Client: The target is an ISXO2-like transposase domain-containing protein from Sphingomonadales: MGRQIRYQMAALDDKTMLGGQDTPVFVRLETIRPIIRRAKGRHGSARILIANDGSAVKTVVIARSTPKHLRDALTIKAYPDSQLVTDCPSAFKLMSDASSWRQVQYQSPVLGLHSDLQHQNYGFLKYFQLMFRTQYKSISHHRLWLYLKEAEFRYSRRARSHETFWDLVSQFPVLTPERKQALADRNVFGCL

The starting design is a 64-residue minibinder: PPPLSPEEREQLAAEFLRALFRSMANNGYYANDDDDDDDDDDRFTPADLELFVWLLRLYKEFQQ

In silico complex, binder last:
């Protein structure tokens, strides 16, 4: 049941996109440390793309931060006409190649212009890290994306709790294995 | 499809919560936080418990 609820959160995420012509999307590539597999004593990290437009936060797990993977992730999560803004331009430098159908318009972070969007990305990251320490404790790479979808849903809707219950349960479909895999494929890019 | 009446919405919400409690009762509680085991959708974990508590808080707000 818990995973089914997280899959529903992922399905609701898949129905929306960030940005639009007049709505900038702040993007950042983060490394989450550590992803601990306690039984083996293994420690790992994962890279995630964190994007937000002030209304919602969306993430994608990026196994390799190639230009293709970053473009594909942003194509799924944000409208193609969106202005993309980042405070880590080196991570996105190769993605802004003019041969790409989606050119990233980098504006170096200017404190005061996009500080609210930057704060929202950091706020989400802190929120997820707290959940990780208290609830998830040990996350494998193949399940990380699903816990990120829970955190995104809860964080994005933190001020709208009255509407959130009904949005989640009003159409609670039984997701097929094929639909679950399709959701996973849209939220994890690269080899895991 | 047409909008649900307030009574239909409350019935659907109550049925969802009953399904949630049945899942908790049927799957047992696992305090093990190691996730390198086989994927088992019927396991009930500490993370699942926190998610269900959060859903119960949302339900109380929905009723207001």
């Amino acid at each position: 049941m818990g995973r089914q609820i997280r899959y529903q959160m992922a399905a609701l995420d898949d129905k929306t996109m960030l940005g639009g012509q007049d709505t900038p999307v702040f993007v950042r590539l983060e490394t989450i440390r550590p992803i601990i597999r306690r039984a083996k004593g293994r420690h790992g990290s994962a890279r995630i793309l964190i994007a937000n437009d002030g209304s919602a936060v969306k993430t994608v797990v990026i196994a390799r931060s190639t230009p293709k993977h970053l473009r594909d992730a942003l194509t799924i999560k944000a409208y193609p006409d969106s202005q993309l803004v980042t405070d880590c331009p080196s991570a996105f430098k190769l993605m802004s190649d003019a041969s790409s159908w989606r050119q990233v318009q980098y504006q170096s972070p200017v404190l005061g212009l996009h500080s609210d969007l930057q704060h929202q990305n950091y706020g989400f990251l802190k929120y997820f890290q707290l959940m990780f320490r208290t609830q998830y404790k040990s996350i494998s790479h193949h399940r990380l994306w699903l816990y990120l979808k829970e955190a995104e849903f809860r964080y994005s809707r933190r001020a709208r709790s009255h509407e959130t219950f009904w949005d989640l349960v009003s159409q609670f479909p039984v997701l097929t294995p094929e639909r679950k895999q399709a959701l996973a494929d849209r939220n994890v890019f690269g080899c895991l | 499809p047409p909008p649900l009446s307030p009574e239909e919405r409350e019935q659907l919400a109550a049925e969802f919560l009953r399904a949630l409690f049945r899942s908790m009762a049927n799957n047992g509680y696992y305090a093990n936080d190691d996730d390198d085991d086989d994927d088992d959708d019927d396991r009930f974990t500490p993370a699942d418990l926190e998610l269900f508590v959060w859903l119960l808080r949302l339900y109380k707000e929905f009723q207001q």

How does it sit?

Consultant: All structures and binding effects here are computed, with no experimental test. Two binder helices cover a largely hydrophobic target surface including I5, F165 and W166. The acidic loop between them reaches the target's basic R3 and R143.

Client: Take binder edits R9->Y, D37->M, D41->L and F52->W. R9 touches target W166, D37 bonds to R143, D41 pairs with R3 and K180, and F52 lacks a steady partner.

Consultant: They are expected to hurt. No reliable pose emerges, possibly in part because leucine cannot keep D41's salt bridges.

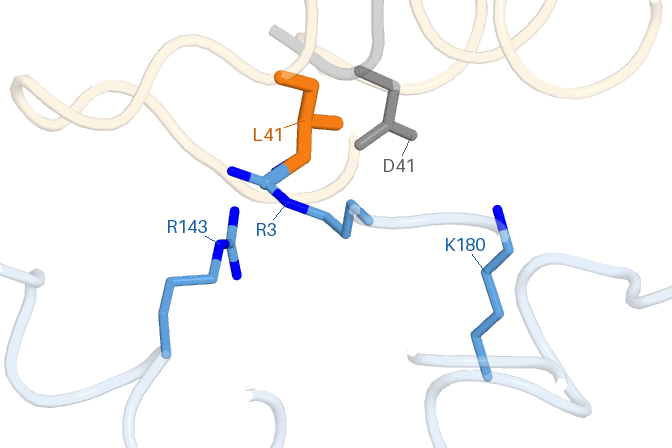
D41->L near target R3, R143 and K180, with the old side chain gray, the new orange and target residues blue. Only one of the repeated predictions is pictured each time, with dashes for its possible hydrogen bonds; the discussion ignores those that don't recur across predictions.

Client: What about D35->S, D48->M and L51->A? D35 contacts target S138 through S140, D48 pairs with R6, and L51 meets I5, R6 and E150.

Consultant: Computed binding goes down sharply, leaving the placement uncertain. Losing a salt bridge and hydrophobic bulk together may explain it.

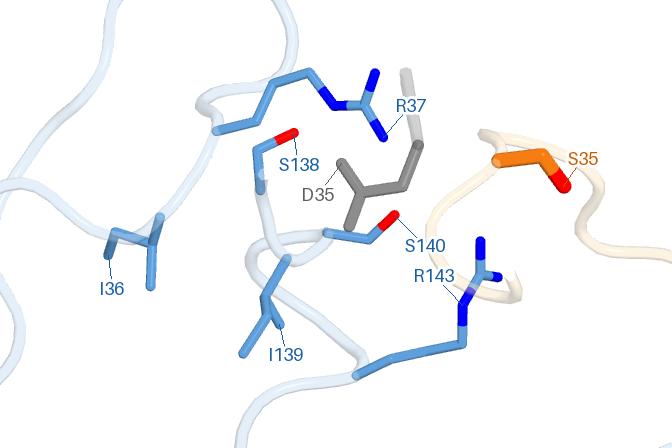
D35->S near target S138, I139 and S140.

Client: And F16->E, L20->R, D34->N and A47->M? F16 covers target I5, F165, V169 and F172; L20 touches M1, D34 grazes R38 and S138, and A47 meets R6 and Y136.

Consultant: The calculation disfavors this mutant and finds no dependable pose. Charges probably suit that hydrophobic patch poorly.

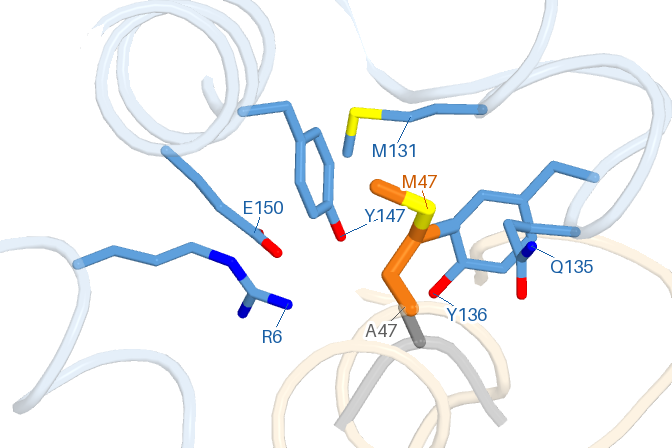
A47->M near target R6, Q135 and Y136.

Client: How about D34->E, D35->L, P46->N and L58->I? Both aspartates lie by target S138, P46 brushes Q135, and L58 rests on S161, T164 and F165.

Consultant: Computed binding is essentially unchanged, so the start remains the current lead. E34 pairs with target R37 and L35 reaches Y147, while I58 loses S161; gains and losses may cancel.

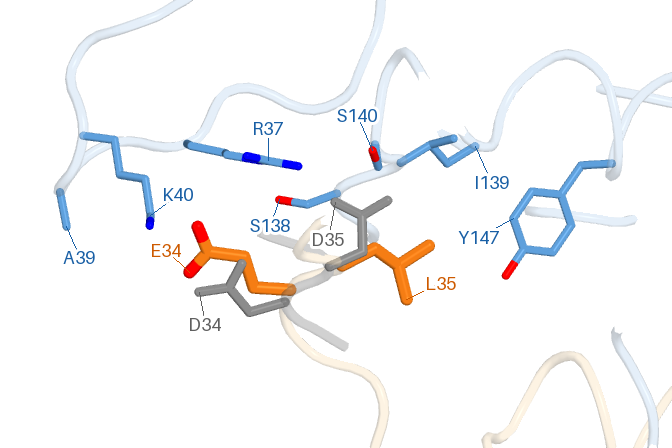
D35->L and D34->E near target R37, S138 and Y147.

Client: Consider A19->R, D35->E and E61->I. A19 grazes target M1, D35 bonds to S140's backbone, and E61 hydrogen-bonds to S161.

Consultant: These are predicted to improve binding, and the mutant becomes the current lead. R19 lies against target M1 and I61 against S161 and H162, while E35 has no steady partner. Added helix packing may outweigh the lost bonds.

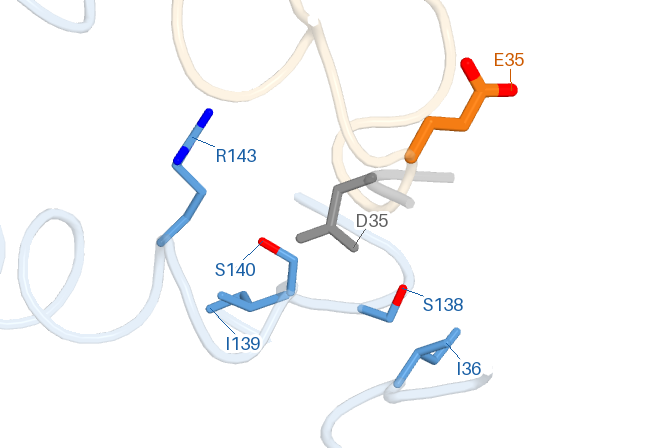
D35->E near target S138, I139 and S140.

Client: What of D37->N, D38->V, D41->Y and D48->G? D37 and D38 skim target R143, D41 now meets M1 and Q4, and D48 pairs with R6.

Consultant: They are expected to hurt badly, with no clear pose. Removing so much negative charge probably weakens attraction to the target's arginines.

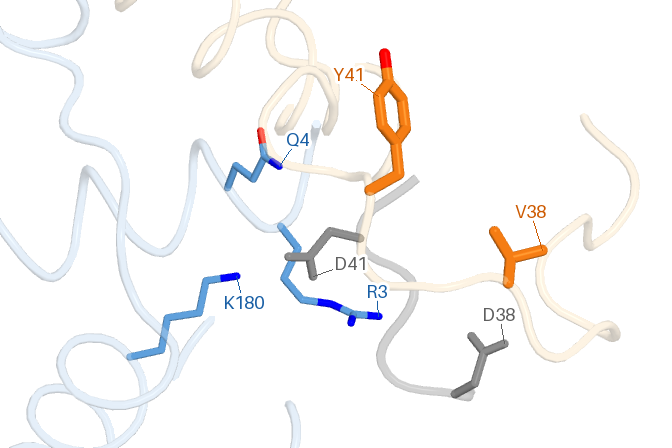
D41->Y and D38->V, overlaid on the earlier pose, near target R3, Q4 and K180.

Client: And D37->Q, D48->Y and L58->H, whose original residues meet target R143, R6 and the F165 patch, respectively?

Consultant: Predicted binding is greatly impaired, and the placement is unresolved. Likely causes are the missing R6 salt bridge and a polar ring replacing leucine.

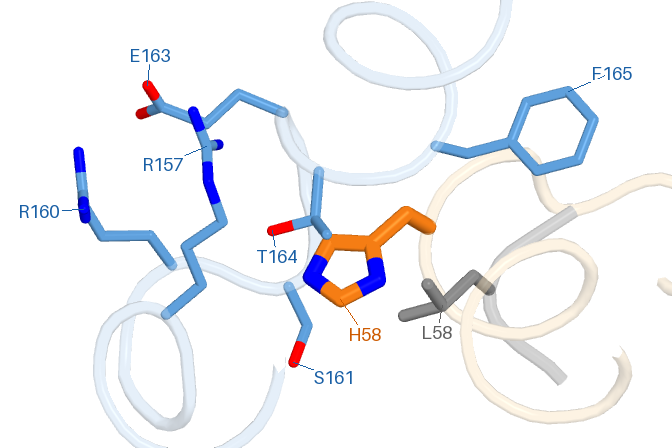
L58->H, overlaid on the earlier pose, near target S161, T164 and F165.

Client: How do F16->L, L20->E, D48->N and F62->I fare? Both phenylalanines touch target F165, L20 grazes M1 and I5, and D48 pairs with R6.

Consultant: The calculation strongly disfavors them and settles on no pose. Lost aromatic packing and D48's lost charge could both contribute.

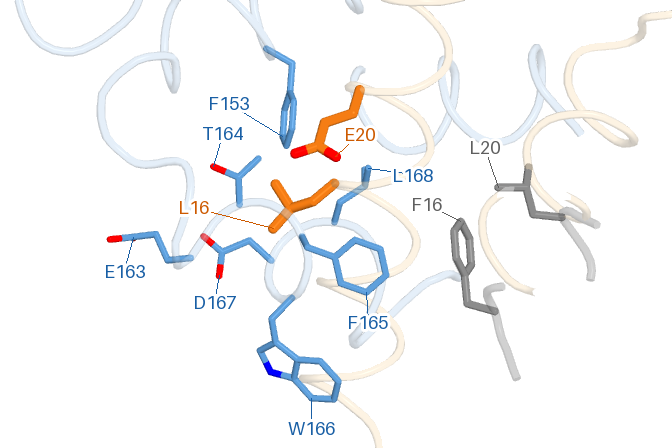
F16->L and L20->E, overlaid on the earlier pose, with target F153, F165 and W166.

Client: Take E50->Y, L51->F and L55->I. E50 pairs with target R154 near Q135 and E150, and both leucines touch I5.

Consultant: Computed binding goes down. F51 adds target G2 and M9, and I55 keeps I5, but Y50 loses the salt bridge, which may matter more than the extra packing.

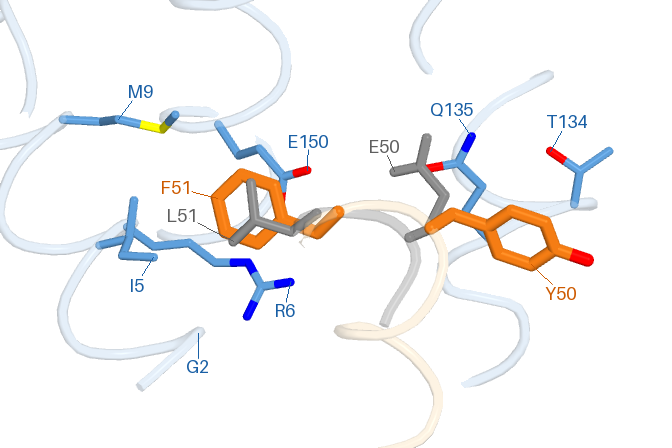
L51->F and E50->Y near target I5, R6, Q135 and E150.

Client: What about R9->K and D37->L? R9 rests on target W166, and D37 skims R143.

Consultant: The pair is predicted to boost binding and joins the current lead. K9 keeps target W166, L37 only brushes R3 and R143, and binder D41's backbone bond moves from target M1 to R3. These contacts don't clearly explain the gain.

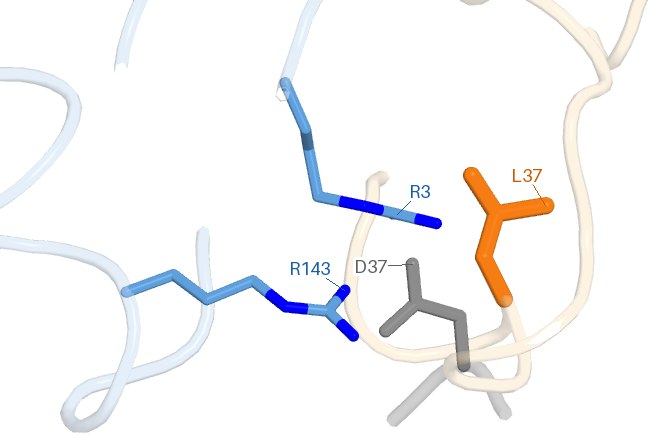
D37->L near target R3 and R143.

Client: And E35->D, D38->E and L58->E? E35 now touches target R37 and S140, D38's backbone bonds to R3, and L58 covers S161, T164 and F165.

Consultant: Computed binding drops steeply, without a trustworthy pose. Burying a carboxylate against target F165 is a plausible cause.

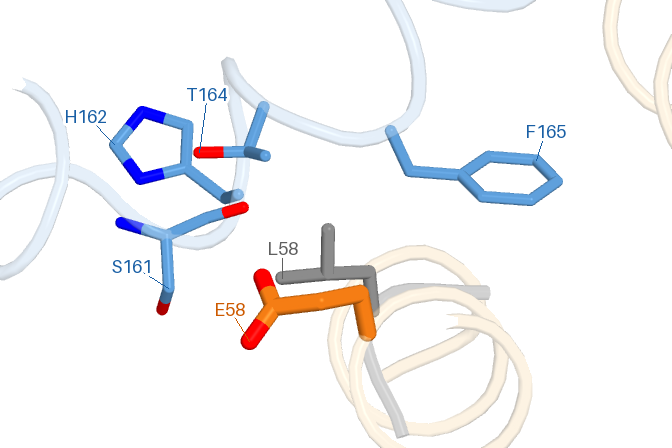
L58->E near target S161, T164 and F165.

Client: Consider S23->E, E35->D and F52->Y. S23 touches target M1, E35 meets R37 and S140, and F52 now covers M1, G2 and I5.

Consultant: Together they are predicted to diminish binding. Yet E23 keeps target M1, D35 pairs with R38, and Y52 hydrogen-bonds to G2's backbone, so the contacts leave the decline unexplained.

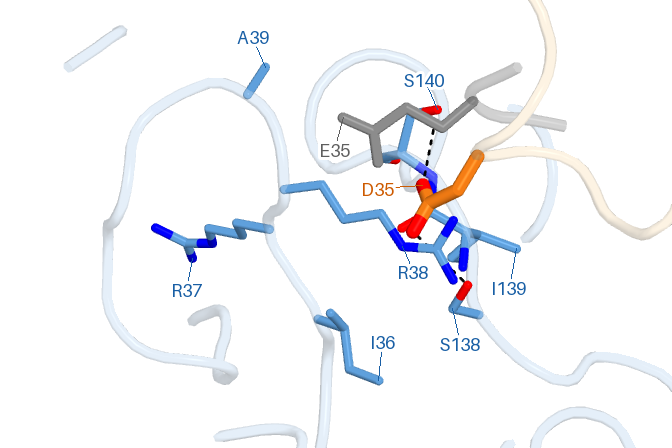
E35->D near target R37, R38 and S140.

Client: What if F52->Y comes with A13->G, L20->V and Y59->F? F52 and L20 touch target M1, while A13 and Y59 touch F165.

Consultant: This mutant is expected to help and becomes the current lead. Y52 again bonds to target G2, V20 keeps M1, F59 keeps F165, and G13 makes only slight contact. Binder E35 also gains a salt bridge to target R37. The new bonds may contribute, though Y52 also appears in a disfavored mutant.

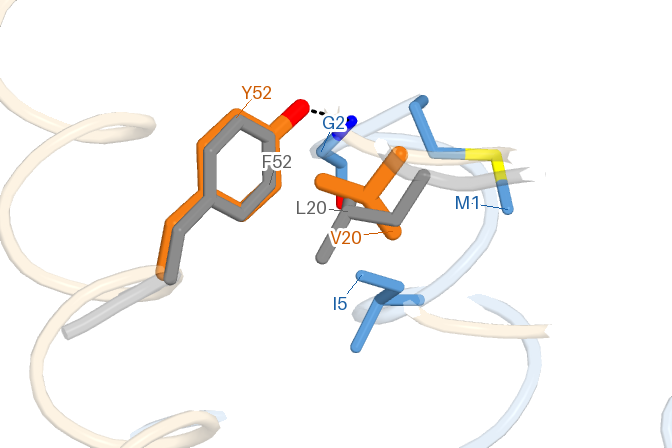
F52->Y and L20->V near target M1, G2 and I5.

Client: How about A31->E, D38->Q, D39->E and E50->D? A31's backbone bonds to target K137, those of D38 and D39 to R3, and E50 pairs with R154.

Consultant: Predicted binding holds about level, and the current lead stays. E31 loses target K137, but the R3 backbone bonds persist and D50 still pairs with R154, suggesting that these contacts tolerate some side-chain variation.

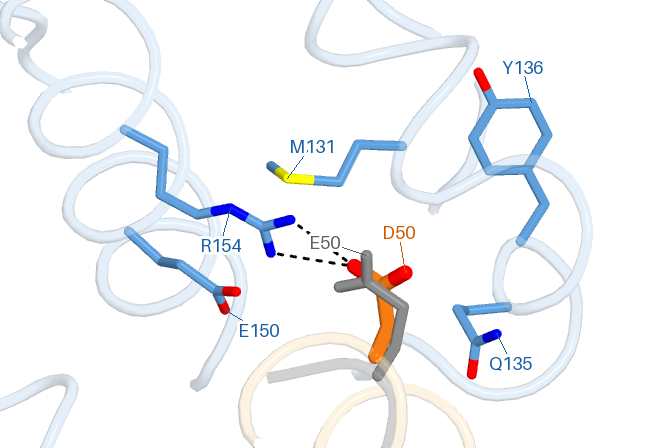
E50->D near target Q135, E150 and R154.

Client: And F16->Q, L17->I, D39->N and L55->M? F16 covers target M1, V169 and F172, both leucines touch F165, and D39 pairs with R143.

Consultant: They are predicted to impair binding severely, and no pose is convincing. A polar amide probably fits F16's site poorly, and N39 cannot form a salt bridge.

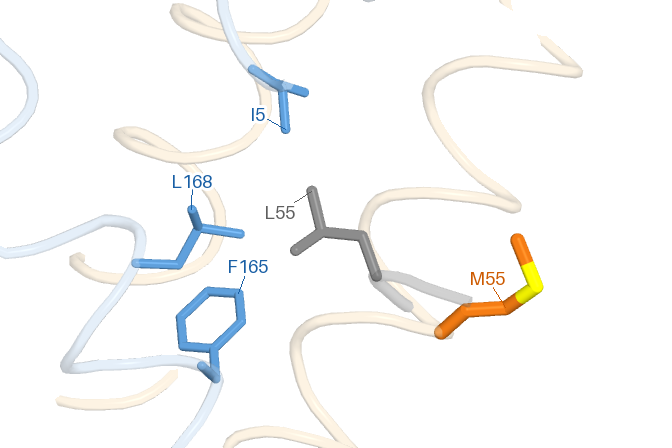
L55->M, overlaid on the earlier pose, near target I5, F165 and L168.

Client: What of L12->I, D38->E and T45->R? L12 touches target W166, D38 bonds to R3, and T45 has no regular partner.

Consultant: The calculation disfavors them. I12 keeps target W166, but E38 only grazes R3, and other loop bonds to R37 and R143 vanish. R45 sits near target R3, so repulsion may displace the loop.

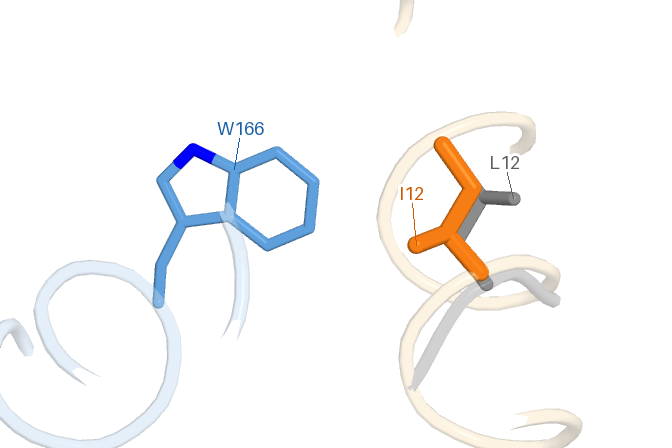
L12->I near target W166.

Client: Take K9->R, F16->L and L58->F, where the present residues rest on target W166, the V169 patch and the F165 patch, respectively.

Consultant: Computed binding falls a long way, with no reliable placement. Positions 16 and 58 stay hydrophobic, so size and shape probably matter too.

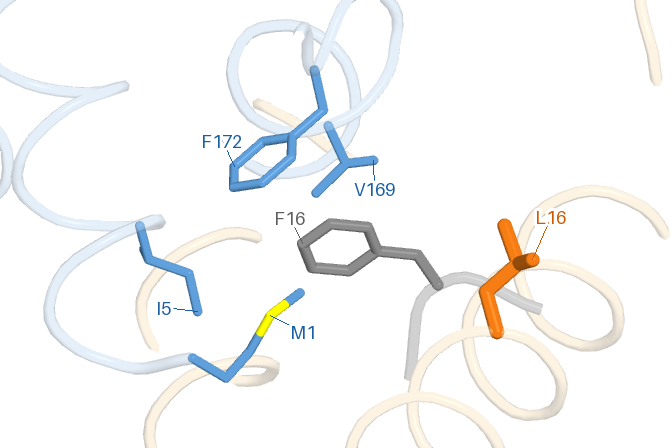
F16->L, overlaid on the earlier pose, near target M1, V169 and F172.

Client: And F16->E, L58->A and F62->H? F16 covers target M1, V169 and F172, while L58 and F62 share F165.

Consultant: These are expected to hurt greatly. The pose is undetermined, plausibly because both helices lose hydrophobic packing.

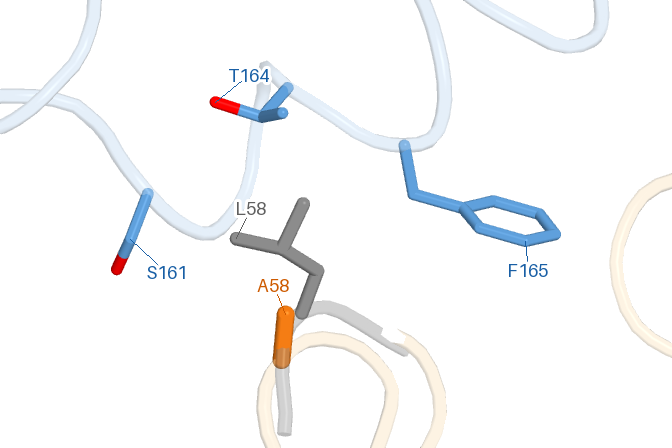
L58->A near target S161, T164 and F165.

Client: Which design comes out best?

Consultant: The one carrying R9->K, A13->G, A19->R, L20->V, D35->E, D37->L, F52->Y, Y59->F and E61->I. Its interface is confidently modeled, and its predicted binding is far better than the start's: PPPLSPEEKEQLGAEFLRRVFRSMANNGYYANDDEDLDDDDDRFTPADLELYVWLLRLFKIFQQ

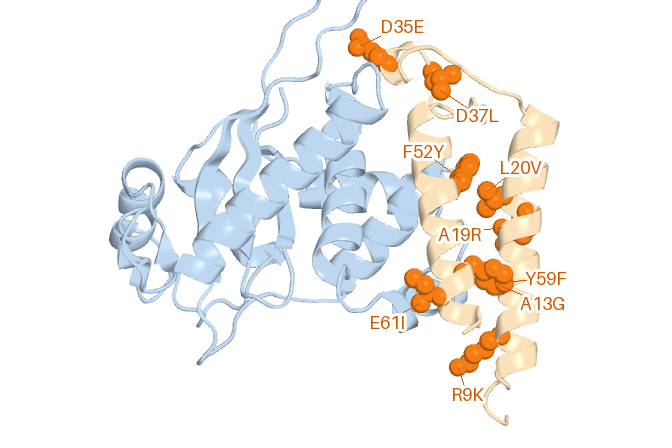
The final complex, with the target pale blue, the binder pale orange and side chains differing from the start as orange spheres.

Client: What does this target want from a binder?

Consultant: The predictions favor well-fitted hydrophobic side chains: binder F16 against target V169 and F172, L51 and Y52 against I5, W54 against M9 and F153, and L58, F59 and F62 around F165. They also favor acids facing arginines: binder D48 with target R6, E50 with R154, and the loop with R3, R37 and R143.

They disfavor mutants that replace F16, neutralize D48, put a positive charge beside target R3, or make position 58 polar, tiny or aromatic. Because the edits come in groups, each position's preference remains an inference.